Lecture notes: editing an antibody interface against PreQ(1) synthase

The target here is PreQ(1) synthase from an Alphaproteobacteria bacterium, an enzyme of the pathway that makes the modified tRNA base queuosine. The binder is an antibody Fv, a heavy-chain variable domain paired with a light-chain variable domain. Every structure and every binding effect below was computed, not measured, so whether any of these designs really binds is unknown. Residues are numbered sequentially along each chain, not by an antibody numbering scheme.

Target sequence: MDFLQRRGYLAVSPNPDPAKEYVATIEGKMDTGKIDVALRYVPDRDILDPGSFAAYLDVLGGMAWDSLEKAAVTIIDDINNEVVPRWARVVLSTKEGGTGYRHSVLLEDRQPKWANPALINRLKLH

Starting design, heavy chain then light chain: VH: EVQLEESGPELVKPGASVKISCKASGYTFRNYFMNWLRQKPGQGLEWIGWVYKDYTKYNEKFKDKATLTADTSSSIVYMHLSSLTSDDNAVYFCTRLNLKPPGLYWGEGTLLTVSS VL: DILMTQTPLSLPVSLGDQASISCRSSQSVVLGSTLTFLEWYLQKPGQSPTLLIYKASNRASGVPDRFSGSGSGTDFTLKISRVEAEDLGVYYCFQTLSTPYTFGAGTKLEVK

Backbone model:
């Protein structure tokens, strides 16, 4: 599958109020439920359709990834390119599943000139 | 309602070029891949390429024949076909590629006739 | 490139018969274990193709339940339980897993 075709699953619509700063959260699963995914973002011009994000995670989970870290980097890069948020955080977590360990990756990114630490500091850590 | 309105039939001479258009309406244009396909008379379907935002992808078979562009503000995709010969006689379809659920939504097609 | 081979290329039937069309891909059109990028289209004479089946087995909106798709990996089948006059035309299988996107050569369903 072409990487741009994967990104095409991330459908967006206009942000109802770009003047307000708020955090949208979408939680889903990938790799037949083996990986929990939490996306949080502060919308700029666009909001991400939650159902399209679920379909995106199904496609991503069907692909072969070298590591959980590479999957997480792929997700945040695709979000930055397709949703273009002011700020985003992606957390991926595995279940132990007989491997003897639990693995999680947190990635965070923001537009260079955007900051709202009061808003971000109120969020639960995931 | 989704609509894909292709430009009308074209009759051109060998060696000329043509630009075919497809006007899209009824959906958020930038969310979808827009494709061009070819069907020669009495033959099957061939994928030429797609446009998505500022990106294009081509079937290698058509890379030297077709150039795809889009005007996102107008929701129009274009296909430029160069150095036309009778081998280019076909109906050319504009399609929208749906990803959820998967499938092509088809325009009515543009008949191209290359005749001396 | 993923080659799509349809059989038969011509399928004469009597109205009311069952019809069965095969599509075989040169490599898997399944991503991971569950995501199948195979579609079936019907093109009636003088018309654009219309979607019948997506993900190998899911009927598109408005498609009668006499149409069914099955298969996995590289081997897929479209069945029509009772052929009606409106079902006549050329059937194509199509894959969108990998570019170039490719169609089968088509199967013409026609009256004996």
């Amino acid at each position: 599958m072409d990487f741009l075709q994967r990104r095409g699953y991330l459908a967006v619509s206009p942000n109802p109020d770009p003047a307000k700063e708020y955090v949208a959260t979408i939680e889903g699963k990938m790799d037949t439920g083996k990986i929990d995914v939490a996306l949080r973002y502060v919308p700029d011009r666009d909001i991400l359709d939650p159902g399209s994000f679920a379909a995106y995670l199904d496609v991503l989970g069907g692909m072969a990834w070298d590591s959980l870290e590479k999957a997480a980097v792929t997700i945040i890069d695709d979000i930055n390119n397709e949703v273009v948020p002011r700020w985003a955080r992606v957390v991926l977590s595995t279940k132990e599943g007989g491997t003897g360990y639990r693995h999680s990756v947190l990635l965070e990114d923001r537009q260079p000139k955007w900051a709202n630490p009061a808003l971000i500091n109120r969020l639960k850590l995931h | 309602e989704v609509q894909l309105e292709e430009s009308g039939p074209e009759l051109v001479k060998p060696g000329a070029s043509v630009k075919i258009s497809c006007k899209a309406s009824g959906y958020t244009f930038r969310n979808y891949f827009m494709n061009w396909l070819r069907q020669k008379p009495g033959q099957g379907l061939e994928w030429i390429g797609w446009v998505y935002k500022d990106y294009t992808k081509y079937n290698e078979k058509f890379k030297d024949k077709a150039t795809l562009t889009a005007d996102t503000s107008s929701s129009i995709v274009y296909m430029h076909l160069s150095s036309l010969t009778s081998d280019d006689n076909a109906v050319y379809f504009c399609t929208r590629l749906n990803l959820k659920p998967p499938g092509l939504y088809w325009g009515e097609g543009t008949l191209l006739t290359v005749s001396s | 490139d993923i080659l799509m081979t349809q059989t038969p290329l011509s399928l004469p039937v009597s109205l009311g018969d069952q019809a069965s069309i095969s599509c075989r891909s040169s490599q898997s059109v399944v991503l991971g274990s569950t995501l199948t990028f195979l579609e079936w289209y019907l093109q009636k004479p003088g018309q654009s193709p219309t979607l019948l089946i997506y993900k190998a087995s899911n009927r598109a909106s408005g498609v009668p339940d006499r149409f069914s798709g099955s298969g996995s990996g590289t081997d897929f089948t479209l069945k029509i339980s009772r052929v009606e006059a409106e079902d006549l035309g050329v059937y194509y299988c199509f894959q969108t897993l990998s570019t170039p996107y490719t169609f089968g050569a088509g199967t013409k369903l026609e009256v004996k």

In the starting model, the antibody sat on the first turns of the target, from M1 to about S13, and on a neighbouring helix that includes A55, D58, V59 and G62. Heavy-chain F33, W50 and Y55 packed around target L4, with F33 also covering target Q5 and G8. Around this greasy patch lay a ring of charge: heavy-chain R30 paired with target D46, K53 with target E82, K57 with target D2, and K100 with target D49. Heavy-chain Y52 packed on target G8 and E82 and hydrogen-bonded to E82. On the other side, light-chain L31, L35 and F37 covered target M1, D58, V59, G62 and M63, while light-chain T96 and Y101 hydrogen-bonded to target Q5. Edits were tried one after another, each on the best design so far, which is called the parent.

The first design carried heavy-chain F33→N. The way I see it, F33→N was a large predicted loss for binding, and the parent stayed as it was. F33 had packed on target L4, Q5 and G8. With N33 the model reached no placement of the antibody that could be trusted, so there were no new contacts to read. A likely reason is that asparagine, small and polar, could not replace a broad aromatic ring against L4.

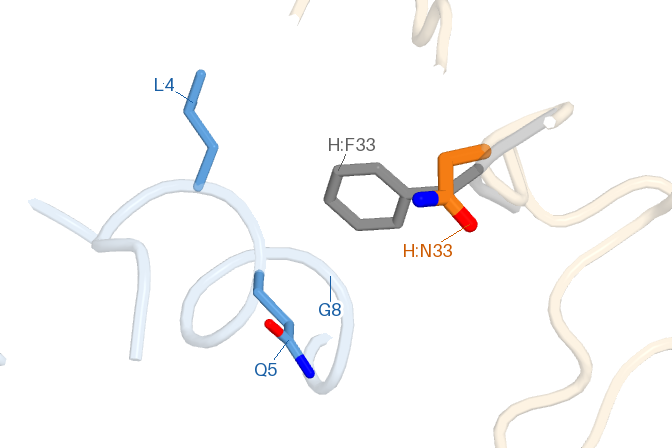
Close-up of heavy-chain F33→N laid onto the earlier design's pose, with the old side chain gray, the new one orange, and target residues L4, Q5 and G8 blue. These views use one predicted model apiece and draw its polar contacts as dashes; only those that persist from model to model count as bonds in the text.

The next design carried light-chain S98→D. The binder with S98→D was predicted to outbind the parent, by a plain margin, and it became the new parent. S98 had held no steady contact with the target. The D98 side chain formed a hydrogen bond to the backbone of target M1. That added polar contact, at a position that had been idle, probably accounts for the gain.

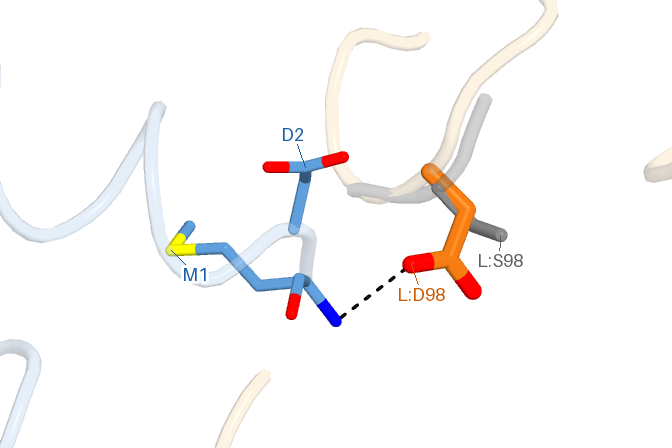
Close-up of light-chain S98→D, with target residues M1 and D2.

Next came light-chain F37→L. Under F37→L, the interface with the target was predicted to become much weaker, so the parent was kept. F37 had packed on target M1, whereas L37 only grazed M1 and target Y9. Contacts nearby thinned as well: heavy-chain Y52 no longer packed on target E82, light-chain L31 lost target M63, and light-chain L35 lost target D58. Leucine is greasy too, so the likely shortfall was the size and flat face of the aromatic ring.

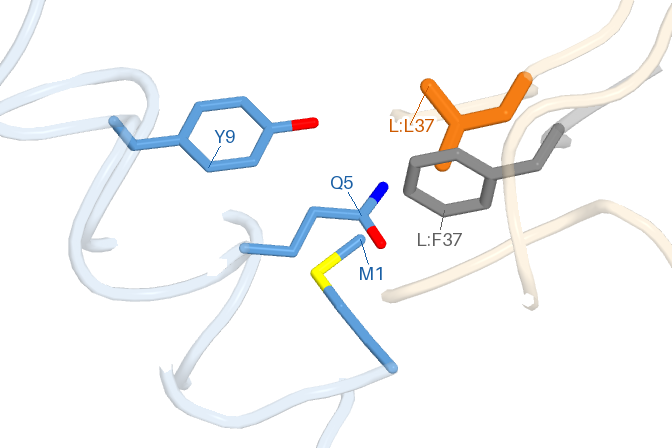
Close-up of light-chain F37→L, with target residues M1, Q5 and Y9.

The next design carried heavy-chain Y52→T. The Y52→T variant was presumably a much weaker binder than the parent, going by the prediction, and was not carried forward. Y52 had packed on target G8 and E82 and hydrogen-bonded to E82; T52 kept no steady contact at all. The whole pose shifted. Heavy-chain N31 lost its contacts with target A11 and V12, F33 came off target L4, and the acidic heavy-chain D54 ended up near E82, like charge facing like. Threonine was probably too short to hold this spot.

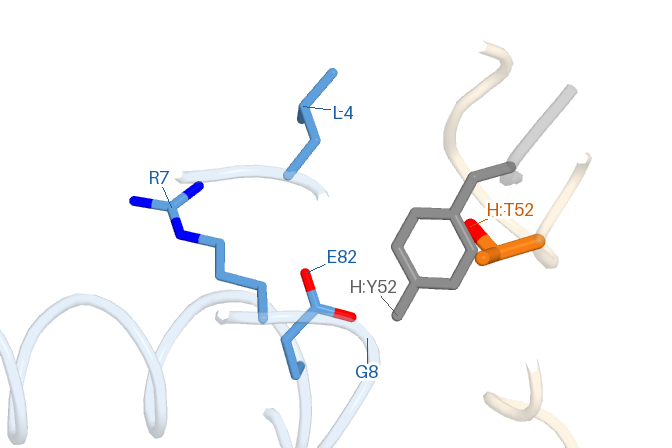
Close-up of heavy-chain Y52→T, with target residues L4, R7, G8 and E82.

Then light-chain G32→K was tried. The way I see it, G32→K was a plain predicted loss for binding, and the parent stood. G32 had paired backbone to backbone with target G62. K32 gave that up for a salt bridge with target D31, a side-chain hydrogen bond to the backbone of target G61, and packing on G62. On paper that is a fair exchange, so the contact list alone does not explain the result. One inference is that the bulk of a lysine disturbed a close backbone pairing that glycine allowed.

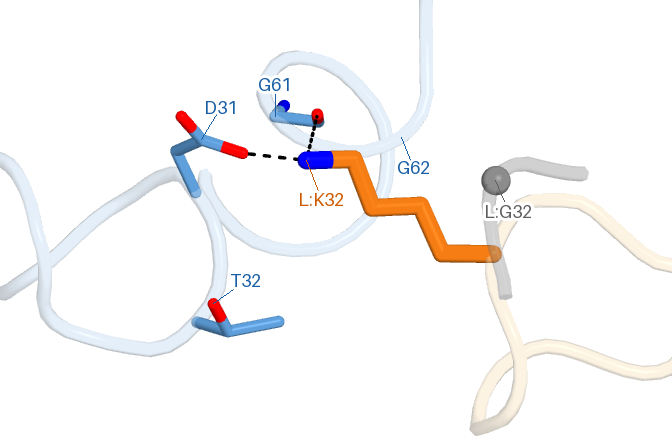
Close-up of light-chain G32→K, with target residues D31, T32, G61 and G62.

The next design returned to heavy-chain position 52 with Y52→D. The binder with Y52→D was predicted to underperform the parent by a large margin, and the parent was retained. Y52 still had its packing on target G8 and E82 and its hydrogen bond to E82. For D52 the model gave no pose firm enough to interpret. The simplest inference is charge: an aspartate was placed where its predecessor had met a glutamate, and the two would repel.

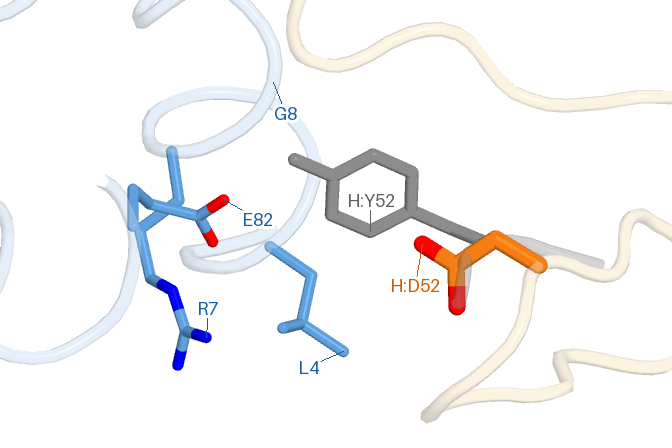
Close-up of heavy-chain Y52→D laid onto the earlier design's pose, with target residues L4, R7, G8 and E82.

Next was light-chain L97→D. Under L97→D, the interface with the target was predicted to become far weaker, and the edit was dropped. L97 had packed on target M1. D97 paired with M1 through its backbone instead, and heavy-chain K100 gained a salt bridge with target D49, but the neighbouring D98 lost its hydrogen bond to M1. The likely trouble is that a charged side chain replaced a greasy one beside a methionine.

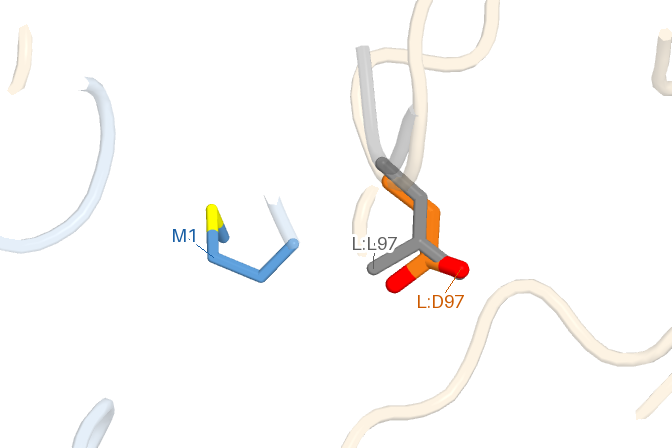
Close-up of light-chain L97→D, with target residue M1.

The next design carried heavy-chain Y55→E. The Y55→E variant was presumably a weaker binder than the parent, by a plain predicted margin, and was set aside. Both Y55 and E55 packed on target L4, so the listed contact did not change and cannot explain the drop. A reasonable guess is that a charged glutamate is a poorer neighbour for leucine than an aromatic ring.

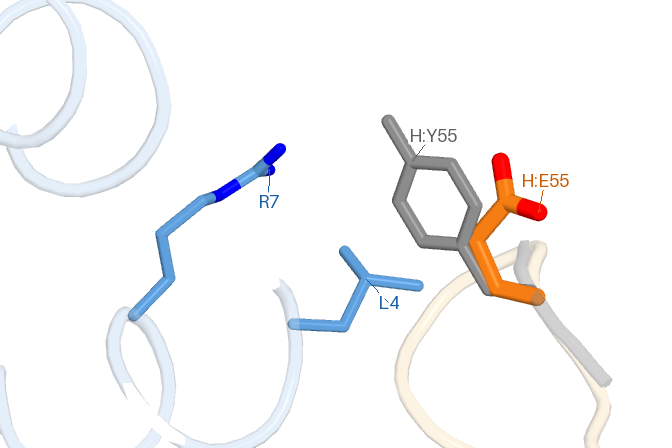
Close-up of heavy-chain Y55→E, with target residues L4 and R7.

Heavy-chain position 52 came up again, this time as Y52→R. The way I see it, Y52→R was a plain predicted gain for binding, and this design became the new parent. Y52 had packed on target G8 and E82 with a hydrogen bond to E82. R52 kept the packing on G8 and met E82 with a salt bridge, and heavy-chain F33 also packed on G8. Opposite charge facing E82 is the probable reason, since arginine is also long enough to reach it.

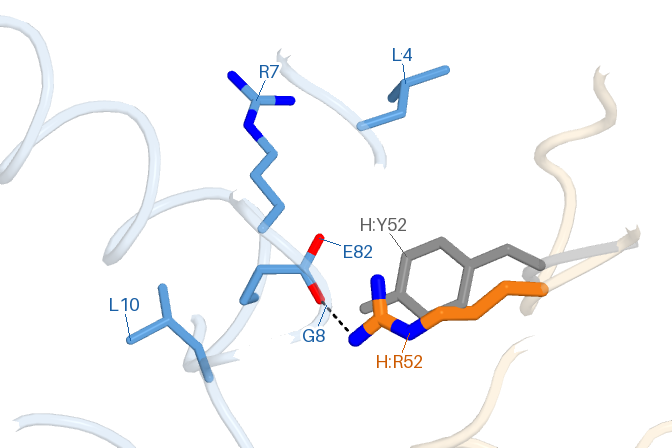
Close-up of heavy-chain Y52→R, with target residues L4, R7, G8, L10 and E82.

On this new parent, light-chain L97→I was tried. The binder with L97→I was predicted to match the parent, which was kept. Here L97 made only light contact with target M1 and Q5, and I97 did the same. Leucine and isoleucine are alike in size and greasiness, so a near tie is what one would expect.

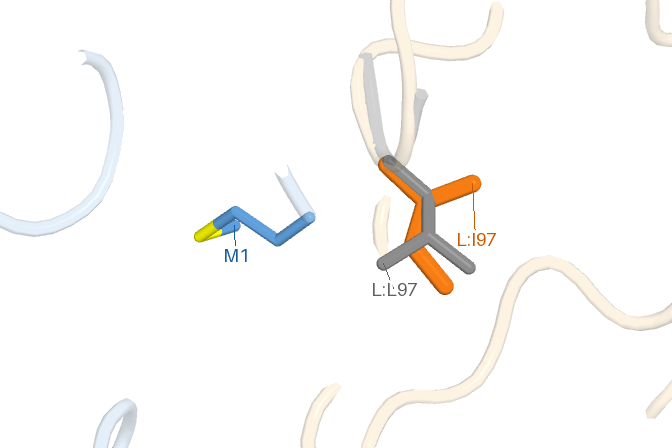
Close-up of light-chain L97→I, with target residue M1.

The next design carried heavy-chain R52→H. Under R52→H, the interface with the target was predicted to become weaker, by a plain margin, and R52 stayed in the parent. R52 had packed on target G8 and held a salt bridge with target E82. H52 only brushed G8 and no longer reached E82. Histidine is shorter than arginine and often uncharged, which probably cost it that partner.

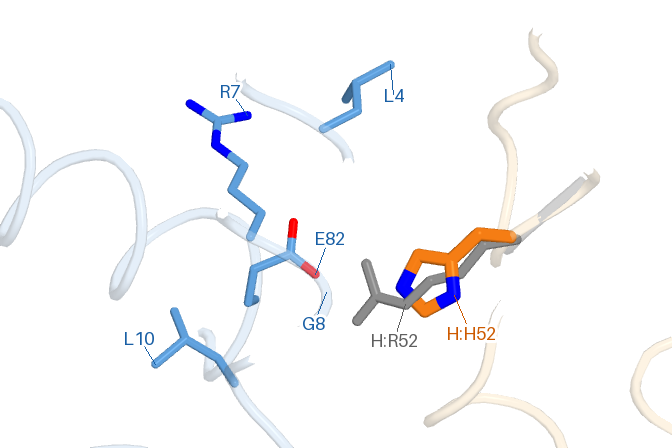
Close-up of heavy-chain R52→H, with target residues L4, R7, G8, L10 and E82.

Next came heavy-chain K57→R. The K57→R variant was presumably on par with the parent in predicted binding, and the parent went forward unchanged. K57 had a salt bridge with target D2. R57 kept it and also packed on D2 and target L4. The positive charge was probably what counted, and the extra packing brought no visible benefit.

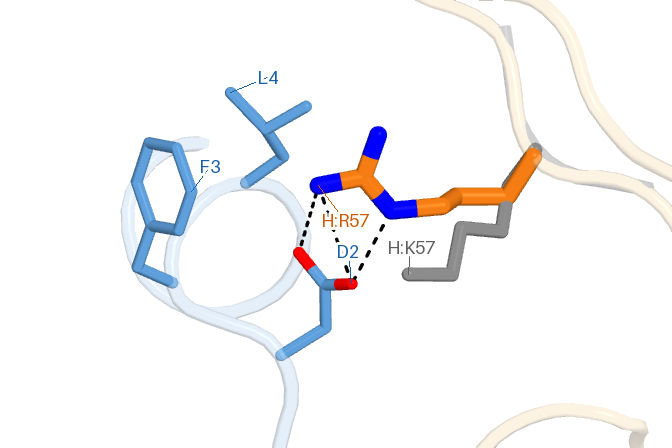
Close-up of heavy-chain K57→R, with target residues D2, F3 and L4.

Then heavy-chain D54→R was tried. The way I see it, D54→R was a non-event for predicted binding, and the parent remained. D54 had no steady contact with the target, and R54 only skimmed target N81. Even a full reversal of charge seems to matter little where the side chain finds no firm partner.

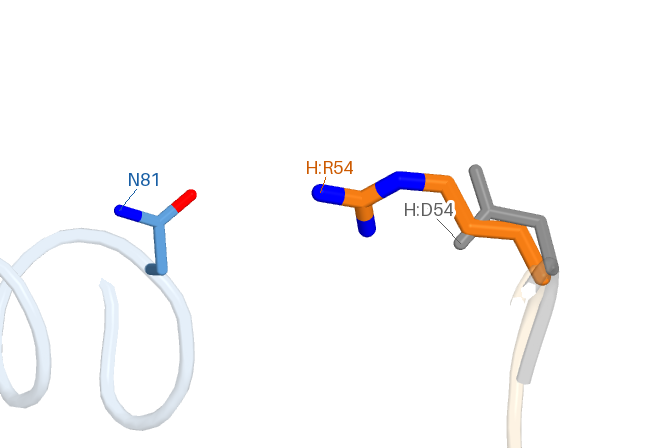
Close-up of heavy-chain D54→R, with target residue N81.

The next design carried light-chain G32→H. The binder with G32→H was predicted to underperform the parent, by a plain margin, and the parent was kept. G32 had its backbone pairing with target G62. H32 swapped that for a hydrogen bond to target D58 and packing on G62. As with lysine here, new side-chain contacts did not make up the difference, perhaps because any side chain crowds this spot.

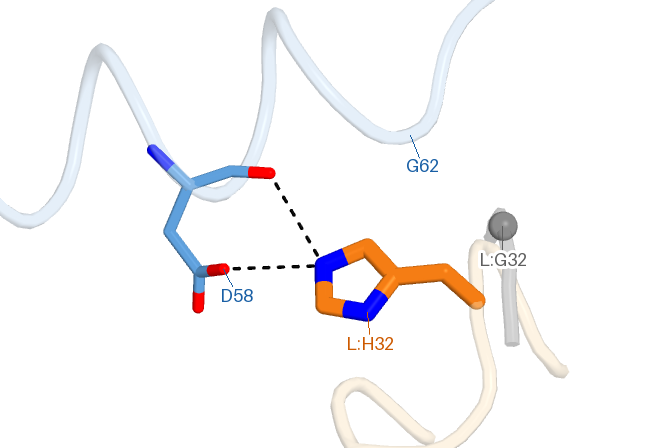
Close-up of light-chain G32→H, with target residues D58 and G62.

That was the last trial. The best design overall was therefore the starting antibody with light-chain S98→D + heavy-chain Y52→R, and it was predicted to bind far better than the start.

Final design, heavy chain then light chain: VH: EVQLEESGPELVKPGASVKISCKASGYTFRNYFMNWLRQKPGQGLEWIGWVRKDYTKYNEKFKDKATLTADTSSSIVYMHLSSLTSDDNAVYFCTRLNLKPPGLYWGEGTLLTVSS VL: DILMTQTPLSLPVSLGDQASISCRSSQSVVLGSTLTFLEWYLQKPGQSPTLLIYKASNRASGVPDRFSGSGSGTDFTLKISRVEAEDLGVYYCFQTLDTPYTFGAGTKLEVK

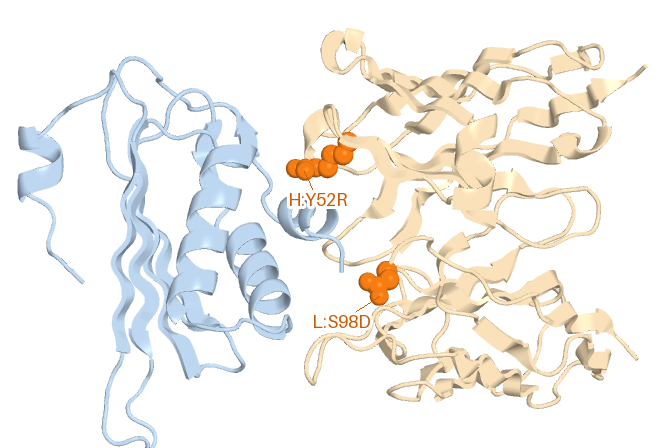
The whole final complex, with the target pale blue, the binder pale orange, and the side chains that differ from the start shown as orange spheres.

What does this target want from a binder? The predictions favor an aromatic side chain at heavy-chain position 33, over target L4, Q5 and G8, and another at light-chain position 37, against target M1; asparagine at the first and leucine at the second were both costly. Heavy-chain position 55, also over L4, favors tyrosine over glutamate, though the contacts do not show why. Heavy-chain position 52 faces target E82 and favors a long, positively charged side chain: arginine came out ahead of tyrosine and histidine, while threonine and aspartate fell far behind tyrosine. At heavy-chain position 57, opposite target D2, lysine and arginine served equally well.

On the light chain, the predictions favor aspartate at position 98, where it can bond to the backbone of M1, but not at position 97, where leucine or isoleucine is the safer choice. Position 32 is best left as glycine, since both larger side chains tried there weakened predicted binding despite making contacts of their own. Heavy-chain position 54 looks free to vary, at least between aspartate and arginine. The things to avoid are acidic side chains facing E82, small or polar replacements for the aromatic residue over L4, and the assumption that a longer list of contacts means a better binder.